Mutating a minibinder against a gene transfer agent family protein

The target is a gene transfer agent family protein from Alphaproteobacteria.

Target sequence: MISGVTKQIGGTSETFRMTTRAMMEIEDALGAGIVDAMKGLKAGFRVGTVVRLLSACADNGSGRDLAWAQWAIDEIGLAAAGELMGEVAEAAFPEASSKGRQAKNAKGADRVK

Starting binder sequence: SIIEEIDKIADELFEKNFASLFETEELKRKAREIARLGFRAAMKRTGGNEELAIISFGLRHGAHLQTYSSNVKALEKYIERLKRELQ

Computed backbone of the complex, before any changes:
């Protein structure tokens, strides 16, 4: 199960989760496969990419419309929104993000990998 | 060296995606430093997964670069934050 990230926005608690549905919506919105879509950097950094990621992942991965996402980014700021979406992306790929966890778990010799 | 390879990727990401946001050489110098520090942090957070680190870098640190694109003091403050994070 992909972990959600919870953030207070405008006094309301919102959980963001990059579910399979959210990934499909991101691919559709950005016209590329999920890895390339999330890199979103080919023609330079774009605020609209962050807005679309917020929209797709909001409401525990069910999504919210773009107007809501625009409001959310206005409430917390672009820097915080980017940090949030980076955290959400990292949570969606836990094997890569949990290298430290695997290193801790492998402290004992017989638990390598 | 591994740090040189990481910094090379950060420099490429910066020049391709963010350099045009910064109008003065002073702003560009600080932003390049942020790109290097931020990508090192992203590689650390992702356990060396380059693809996920590029995604994390673009979202987390790219958003800060965009936000601070004309604010030298904000860039300096962010540099210090990233240096502390990497310790």
């Amino acid at each position: 199960m992909i972990s959600g990230v919870t953030k207070q926005i405008g006094g309301t608690s919102e959980t963001f989760r990059m579910t399979t549905r959210a990934m499909m919506e991101i691919e559709d919105a950005l016209g590329a496969g999920i890895v390339d879509a999330m890199k979103g950097l080919k023609a330079g950094f774009r605020v609209g990419t962050v807005v679309r990621l917020l929209s797709a992942c909001a409401d525990n991965g069910s999504g919210r419309d773009l107007a809501w996402a625009q409001w959310a980014i206005d409430e917390i700021g672009l820097a915080a929104a980017g940090e949030l979406m980076g955290e959400v992306a990292e949570a969606a790929f836990p094997e890569a993000s949990s290298k430290g966890r695997q290193a801790k778990n492998a402290k004992g010799a017989d638990r390598v990998k | 060296s591994i740090i040189e390879e990481i910094d090379k990727i950060a420099d490429e990401l910066f020049e391709k995606n963010f350099a045009s946001l910064f109008e003065t050489e002073e702003l560009k110098r600080k932003a390049r430093e942020i790109a290097r520090l931020g990508f090192r942090a992203a590689m650390k957070r992702t356990g060396g997964n380059e693809e996920l680190a590029i995604i994390s870098f673009g979202l987390r640190h790219g958003a800060h670069l965009q936000t601070y694109s004309s604010n030298v003091k904000a860039l300096e403050k962010y540099i210090e934050r990233l240096k502390r994070e990497l310790q």

Every structure and outcome here was computed, and none was measured.

1. The starting design served as the first baseline, the best design so far, against which a variant was compared. G58L replaced a glycine in binder helix 3 that only grazed target L41 and F45. The mutation was predicted to destabilize the complex and was dropped. Leucine rested against target L41 and K42, and binder A63 reached target F45, so the added contacts did not explain the loss.

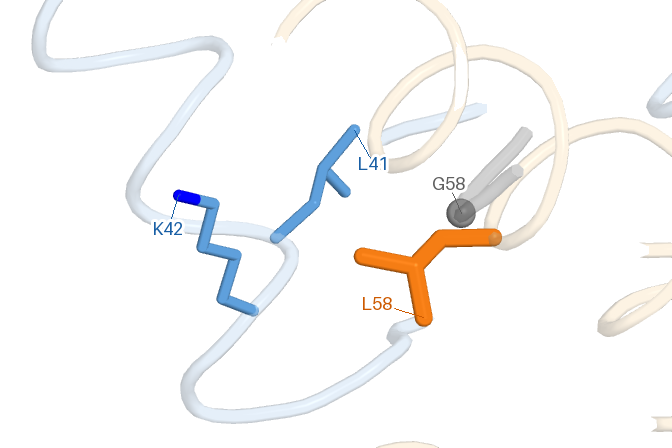
G58L beside target L41 and K42, with the old side chain gray, the new one orange and target residues blue. Each close-up shows one of several predicted models, with close polar atoms joined by dashes; some don't hold up in repeat predictions, and the text doesn't count them.

2. L52H+G58L paired the same leucine with a mutation at binder L52, which lay against target E90 and F93. This variant was predicted to stabilize the complex and became the baseline. Histidine kept the F93 contact and hydrogen-bonded to target E95. The binder settled differently, bringing L58 against target M38, and binder T46 and I55 against F93. Since G58L alone had been unfavorable, L52H made the difference, probably because its ring could both contact an aromatic residue and bond to an acidic one.

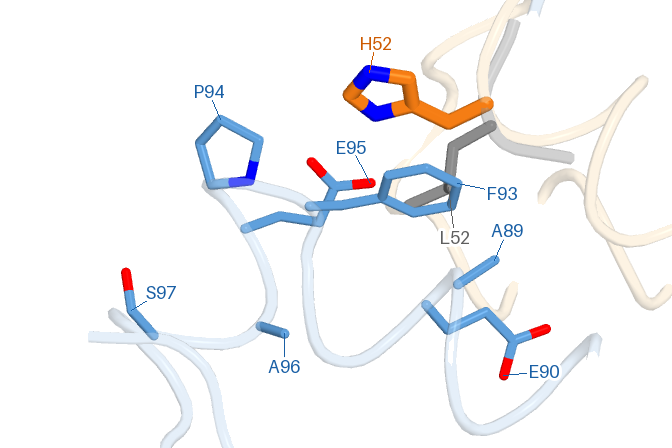
L52H near target E90, F93 and E95.

3. H52L+L59F reverted the histidine and enlarged binder L59, which sat among target M38, L53, M85 and G86. A large destabilization was predicted. The E95 hydrogen bond disappeared, and phenylalanine touched target F45 in place of G86. The reversion alone would have recreated variant 1, so it probably explained part of the loss, and the ring's share was uncertain.

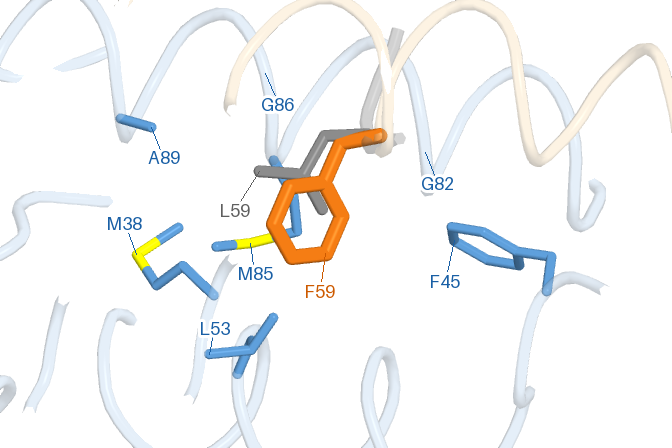
L59F among target M38, F45, L53 and M85.

4. L59I+R81F altered the same leucine along with binder R81, a helix 4 residue salt-bridged to target E83. The pair was predicted to destabilize the complex greatly. Isoleucine exchanged target L53 for G82, while phenylalanine hardly reached E83, although binder R60 now paired with that glutamate. Either the earlier branching of isoleucine or the missing charge could have been responsible.

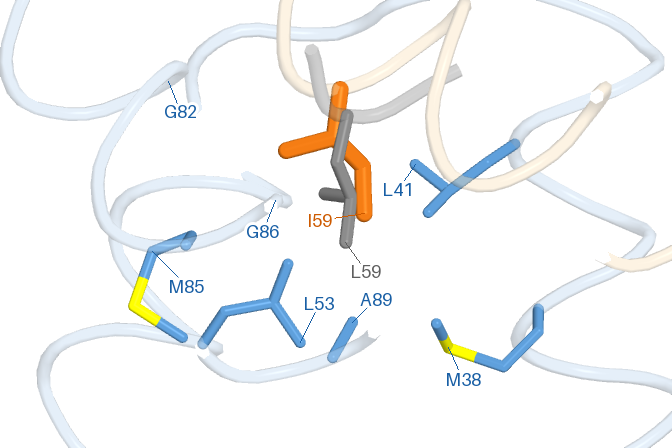
L59I near target M38, L53, G82, M85 and G86.

5. H52L+L59I+R60S+N71D combined two earlier mutations with changes at binder R60, which lay along target E87 and paired with E90, and at N71, a loop residue without lasting target contact. The complex was predicted to be much less stable. The binder shifted, I59 lost target M38, and serine only brushed the target helix. Losing both the E95 hydrogen bond and the salt bridge from R60 plausibly contributed, though neither was isolated.

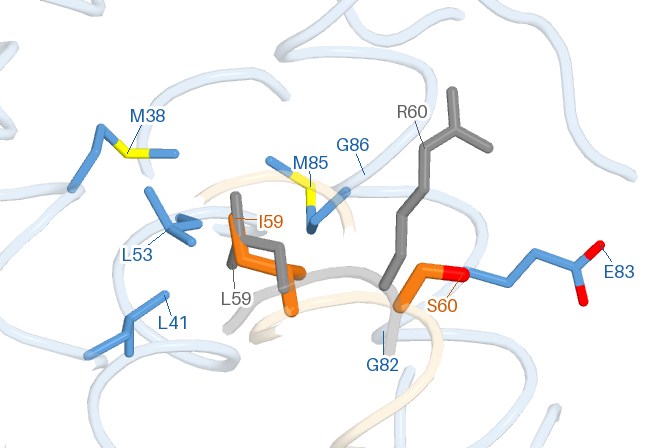
L59I and R60S near target M38, L53, E83 and G86.

6. E51R reversed the charge of a helix 3 residue on the fringe of target V35 and K39. Predicted stability was essentially unchanged, and the baseline kept glutamate. Arginine leaned on V35 but brought its positive charge close to K39, so the new contact and the repulsion may have canceled.

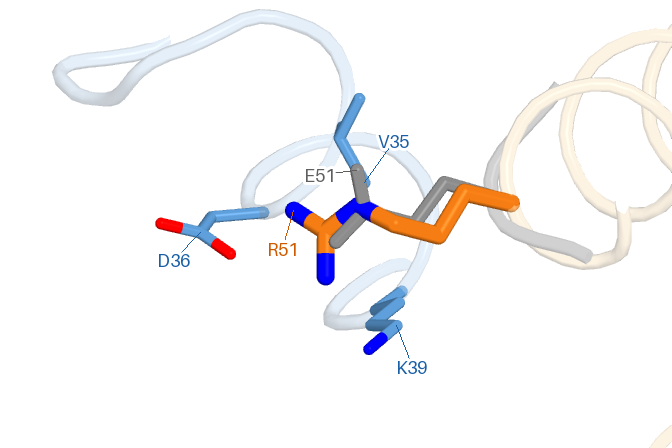
E51R near target V35, D36 and K39.

7. R45Y replaced the arginine in binder helix 2 that formed a salt bridge with target E90. It was predicted to destabilize the complex. Tyrosine still lay against E90, and binder Q66 lost touch with target L78. A neutral ring was apparently a poor substitute for a positive charge beside this glutamate.

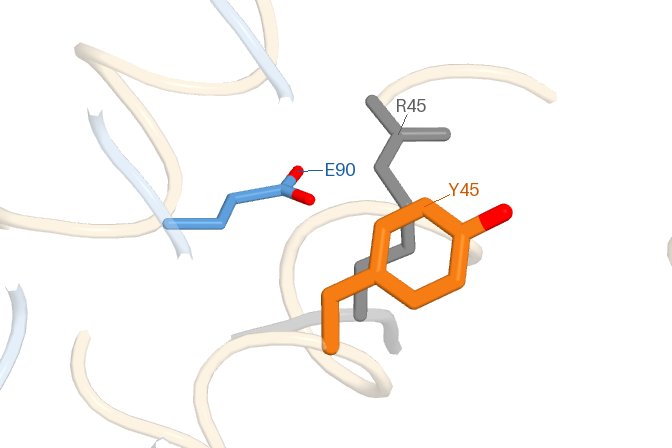
R45Y beside target E90.

8. S69P changed a serine in the loop after binder helix 3, where it made no persistent contact with the target. Stabilization was predicted, and the variant became the baseline. Proline also stayed clear of the target, but nearby binder T67 gained a hydrogen bond to the backbone of target A79. By restricting the loop, proline may have held the end of the helix in a useful position.

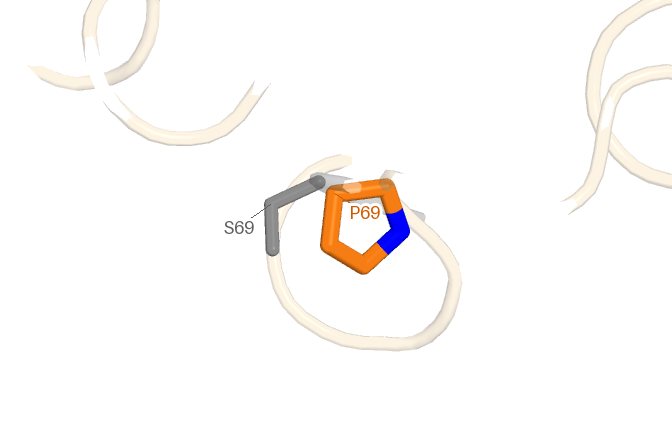
S69P, with no target residue close enough to be drawn.

9. In K16T+F18I+I54S+S56N, binder K16 had skimmed target L41 and K42, F18 had rested on F45, and I54 on K39, while S56 had hydrogen-bonded to E90. The variant was predicted to destabilize the complex severely. No reliable binding arrangement emerged. Shrinking two hydrophobic side chains while enlarging a small polar one may have disrupted several parts of the interface at once.

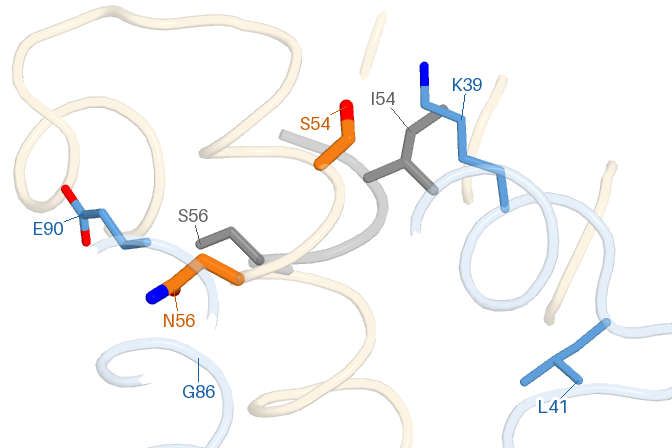
S56N and I54S with target K39, L41, G86 and E90.

10. E25P+Y78R changed residues in binder helices 2 and 4, neither of which regularly touched the target. Together they were predicted to destabilize the complex. R78 formed a salt bridge with target E83, but binder T67 lost its bond to target A79, and binder Q66 left target L78. The new charge pair may have come at the expense of the fit at the end of helix 3.

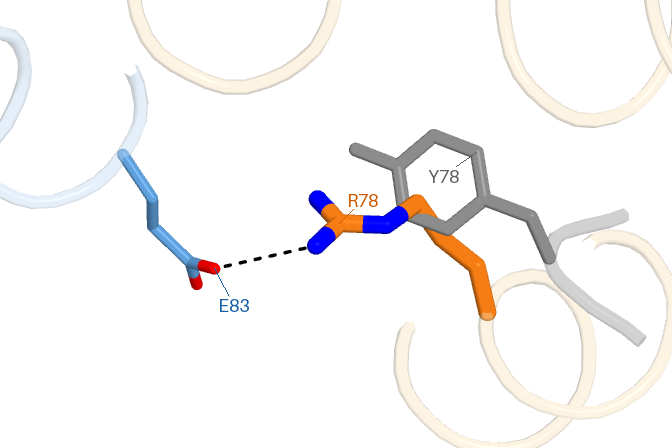
Y78R beside target E83.

11. K16I+I55L+L59Q+A63P altered the peripheral binder K16 and three helix 3 residues: I55 against target M38 and F93, L59 in the hydrophobic patch around target L53 and M85, and A63 against target L78. The predicted destabilization was large, and the binder could not be placed with confidence. A polar glutamine in that patch and a proline within the helix were both plausible causes.

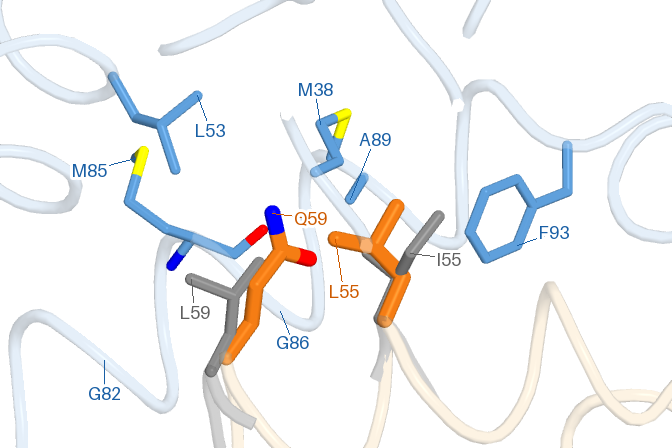
L59Q and I55L near target M38, L53, M85 and F93, with the variant superimposed on the earlier design's pose.

12. G48Y+I54H+R60L+R81K changed a binder loop glycine away from the target, I54 against target K39, and the arginines paired with target E90 and E83. These mutations were predicted to leave the complex far less stable, with its geometry uncertain. Leucine could not supply the charge that R60 had offered an acidic surface, but the other mutations might also have mattered.

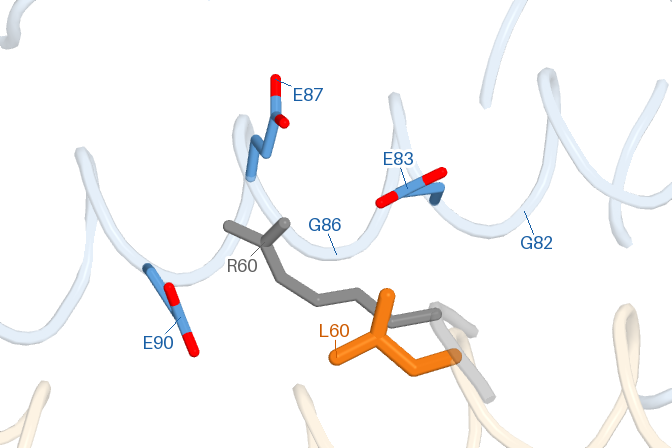
R60L near target E83, G86, E87 and E90.

13. Y78R was next made alone, again replacing a binder tyrosine that had no regular target partner. The prediction was a less stable complex. As in variant 10, arginine paired with target E83 and the bond from binder T67 to target A79 vanished. This showed that the mutation was unfavorable without E25P, perhaps because tyrosine helped support the binder's own helices.

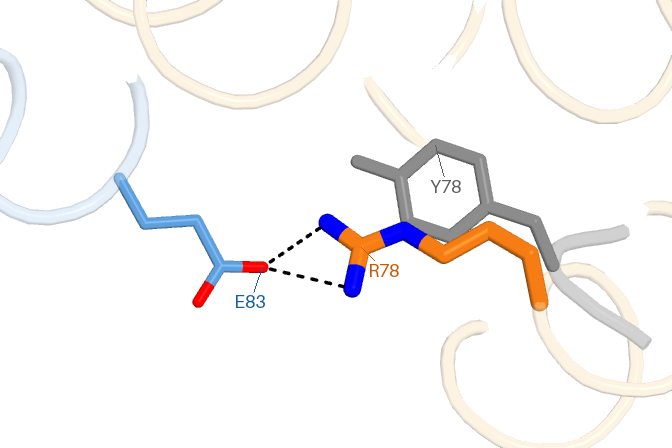
Y78R next to target E83.

14. R45T+G48A+H52R+L58F replaced binder R45, paired with target E90; the loop glycine G48; H52, which met target F93 and E95; and L58, then only lightly touching target M38 and F45. The set was predicted to destabilize the complex strongly. No dependable model of the contacts resulted. Disturbing two partners of the target's glutamates together may have been costly, although no single mutation could be blamed.

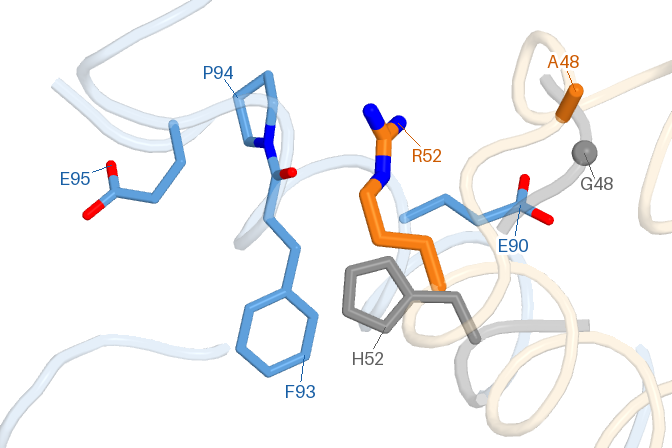
H52R and G48A near target E90, F93, P94 and E95.

15. N49L changed an asparagine in the loop before binder helix 3, just within reach of target E95. It was predicted to destabilize the complex. Leucine merely grazed target S98, and binder H52 lost its hydrogen bond to E95. Asparagine may therefore have helped arrange that bond despite making little contact itself.

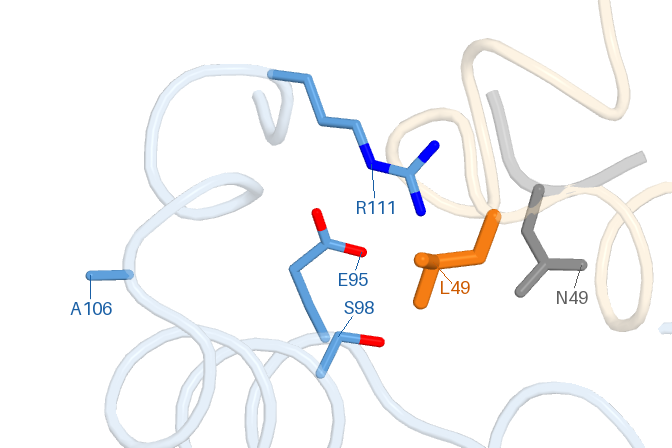
N49L with target E95, S98, A106 and R111.

16. E25P+H61E+L65F+K77E changed residues across binder helices 2, 3 and 4, none in sustained contact with the target. The combination was predicted to stabilize the complex and became the baseline. The new side chains also stayed off the target. Binder R45 lay more closely against target E90 and A63 reached target F45, while contacts with target V35 and L78 from binder E51 and Q66 lapsed. An effect on the binder's own fold was possible, but the contacts gave no clear explanation and singled out no mutation.

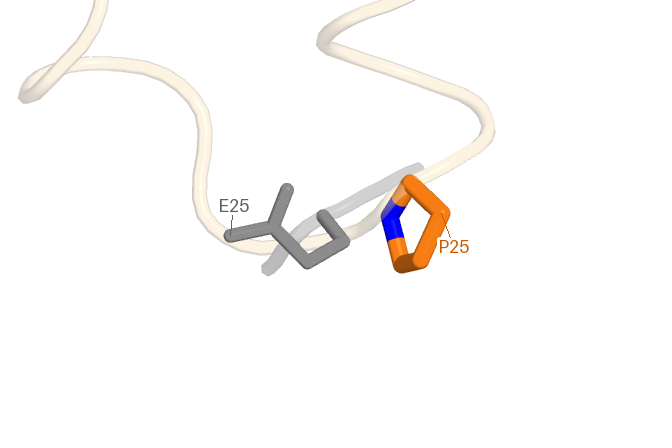
E25P, with no target residue near enough to appear.

17. N17Q+R45I replaced binder N17 in helix 1, hydrogen-bonded to the backbone of target K42, and R45, which paired with target E90 and made a backbone hydrogen bond to K99. Destabilization was predicted. Glutamine bonded instead to the backbone of target G40 and F45, and binder L13 lost K42. Isoleucine touched target E90 and R111 without a salt bridge. The loss of charge echoed R45Y, though N17Q could have contributed.

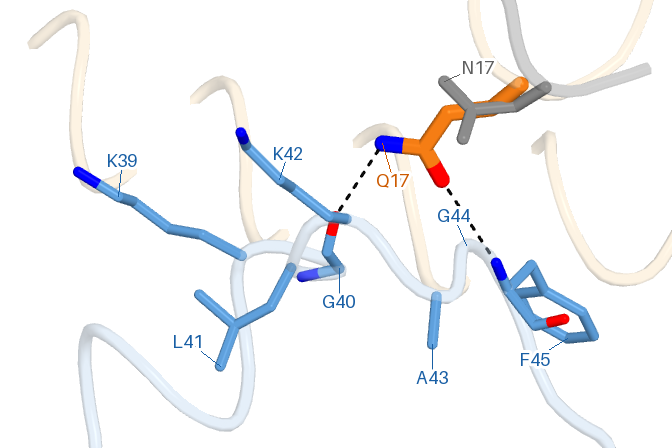
N17Q beside target G40, K42, G44 and F45.

18. N17E+T46K+I55E+T67I altered binder N17 and T67, bonded to the target backbone at K42 and A79; T46, against target F93; and I55, nestled among target V35, M38, K39 and F93. The complex was predicted to be greatly destabilized, and its structure was left in doubt. Charges had been introduced beside hydrophobic target residues and the T67 hydroxyl removed, any of which could have hurt.

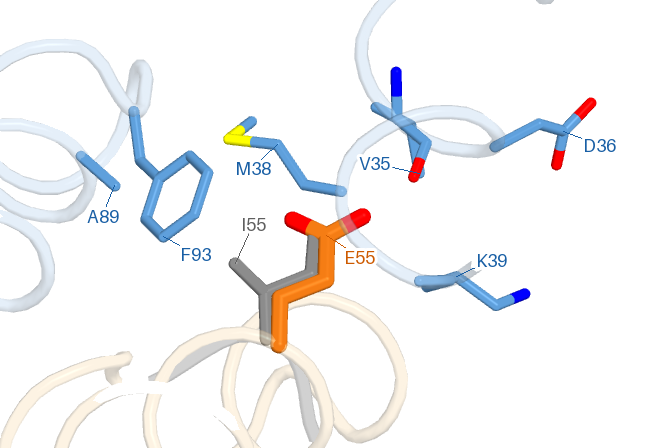
I55E near target V35, M38, K39 and F93, with the variant overlaid on the earlier design's pose.

19. N49H+S56T changed binder N49, at the margin of target E95, and S56, hydrogen-bonded to target E90. The pair was predicted to destabilize the complex sharply. Histidine touched target A96, and threonine met E90 without a hydrogen bond. Binder H52 again lost its bond to E95, as with N49L, and binder L13 and N17 no longer rested on target K42. Both mutations may have disturbed the polar contacts.

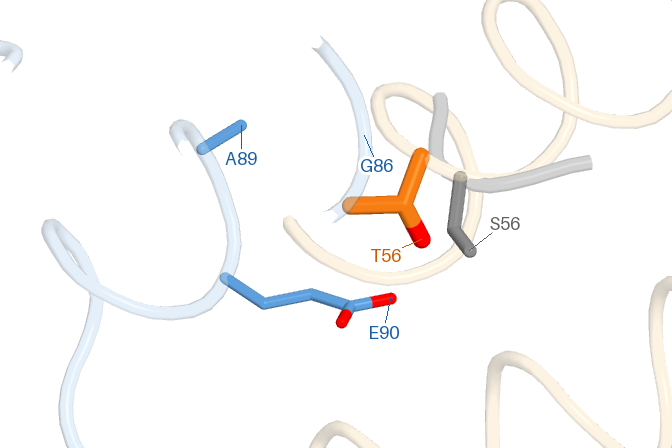
S56T near target G86, A89 and E90.

The best design was variant 16, carrying E25P+L52H+G58L+H61E+L65F+S69P+K77E. Its modelled interface was confident, and its complex was predicted to be far more stable than that of the starting design.

Final binder sequence: SIIEEIDKIADELFEKNFASLFETPELKRKAREIARLGFRAAMKRTGGNEEHAIISFLLREGAHFQTYPSNVKALEEYIERLKRELQ

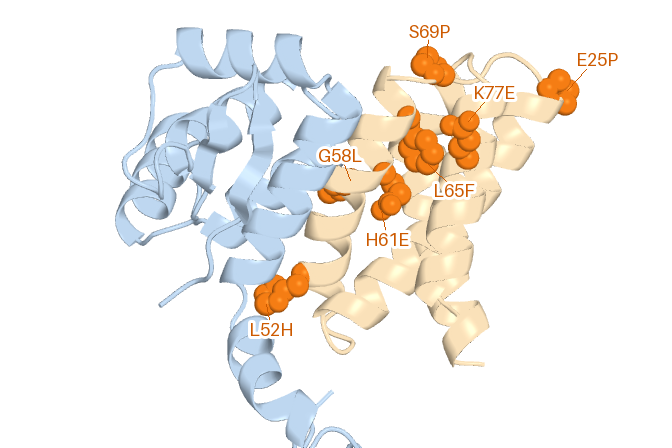
The whole final complex, with the target pale blue, the binder pale orange and side chains that differ from the start as orange spheres.

The predictions favored a binder whose helix 3 presented hydrophobic side chains to the target: I55 to V35, M38 and F93, L59 to L41, L53 and M85, and a small A63 to F45, L78 and A79. Binder F18 also covered target F45, while L58, beside target L41 and K42, was favored only together with H52. Around this core, the target's glutamates were met by positive or hydrogen-bonding side chains: binder R45, R60 and S56 at E90, H52 at E95, and H64 and R81 at E83. Binder N17 and T67 bonded to the target backbone, apparently helped at T67 by proline at binder position 69.

The predictions disfavored replacing binder R45 or N49, and adding arginine at binder position 78 despite its salt bridge. Variants that changed I55, S56, L59 or R60 were all predicted to be much less stable, although each carried other mutations. On this target, preserving the hydrophobic core and its polar border was favored over simply adding contacts.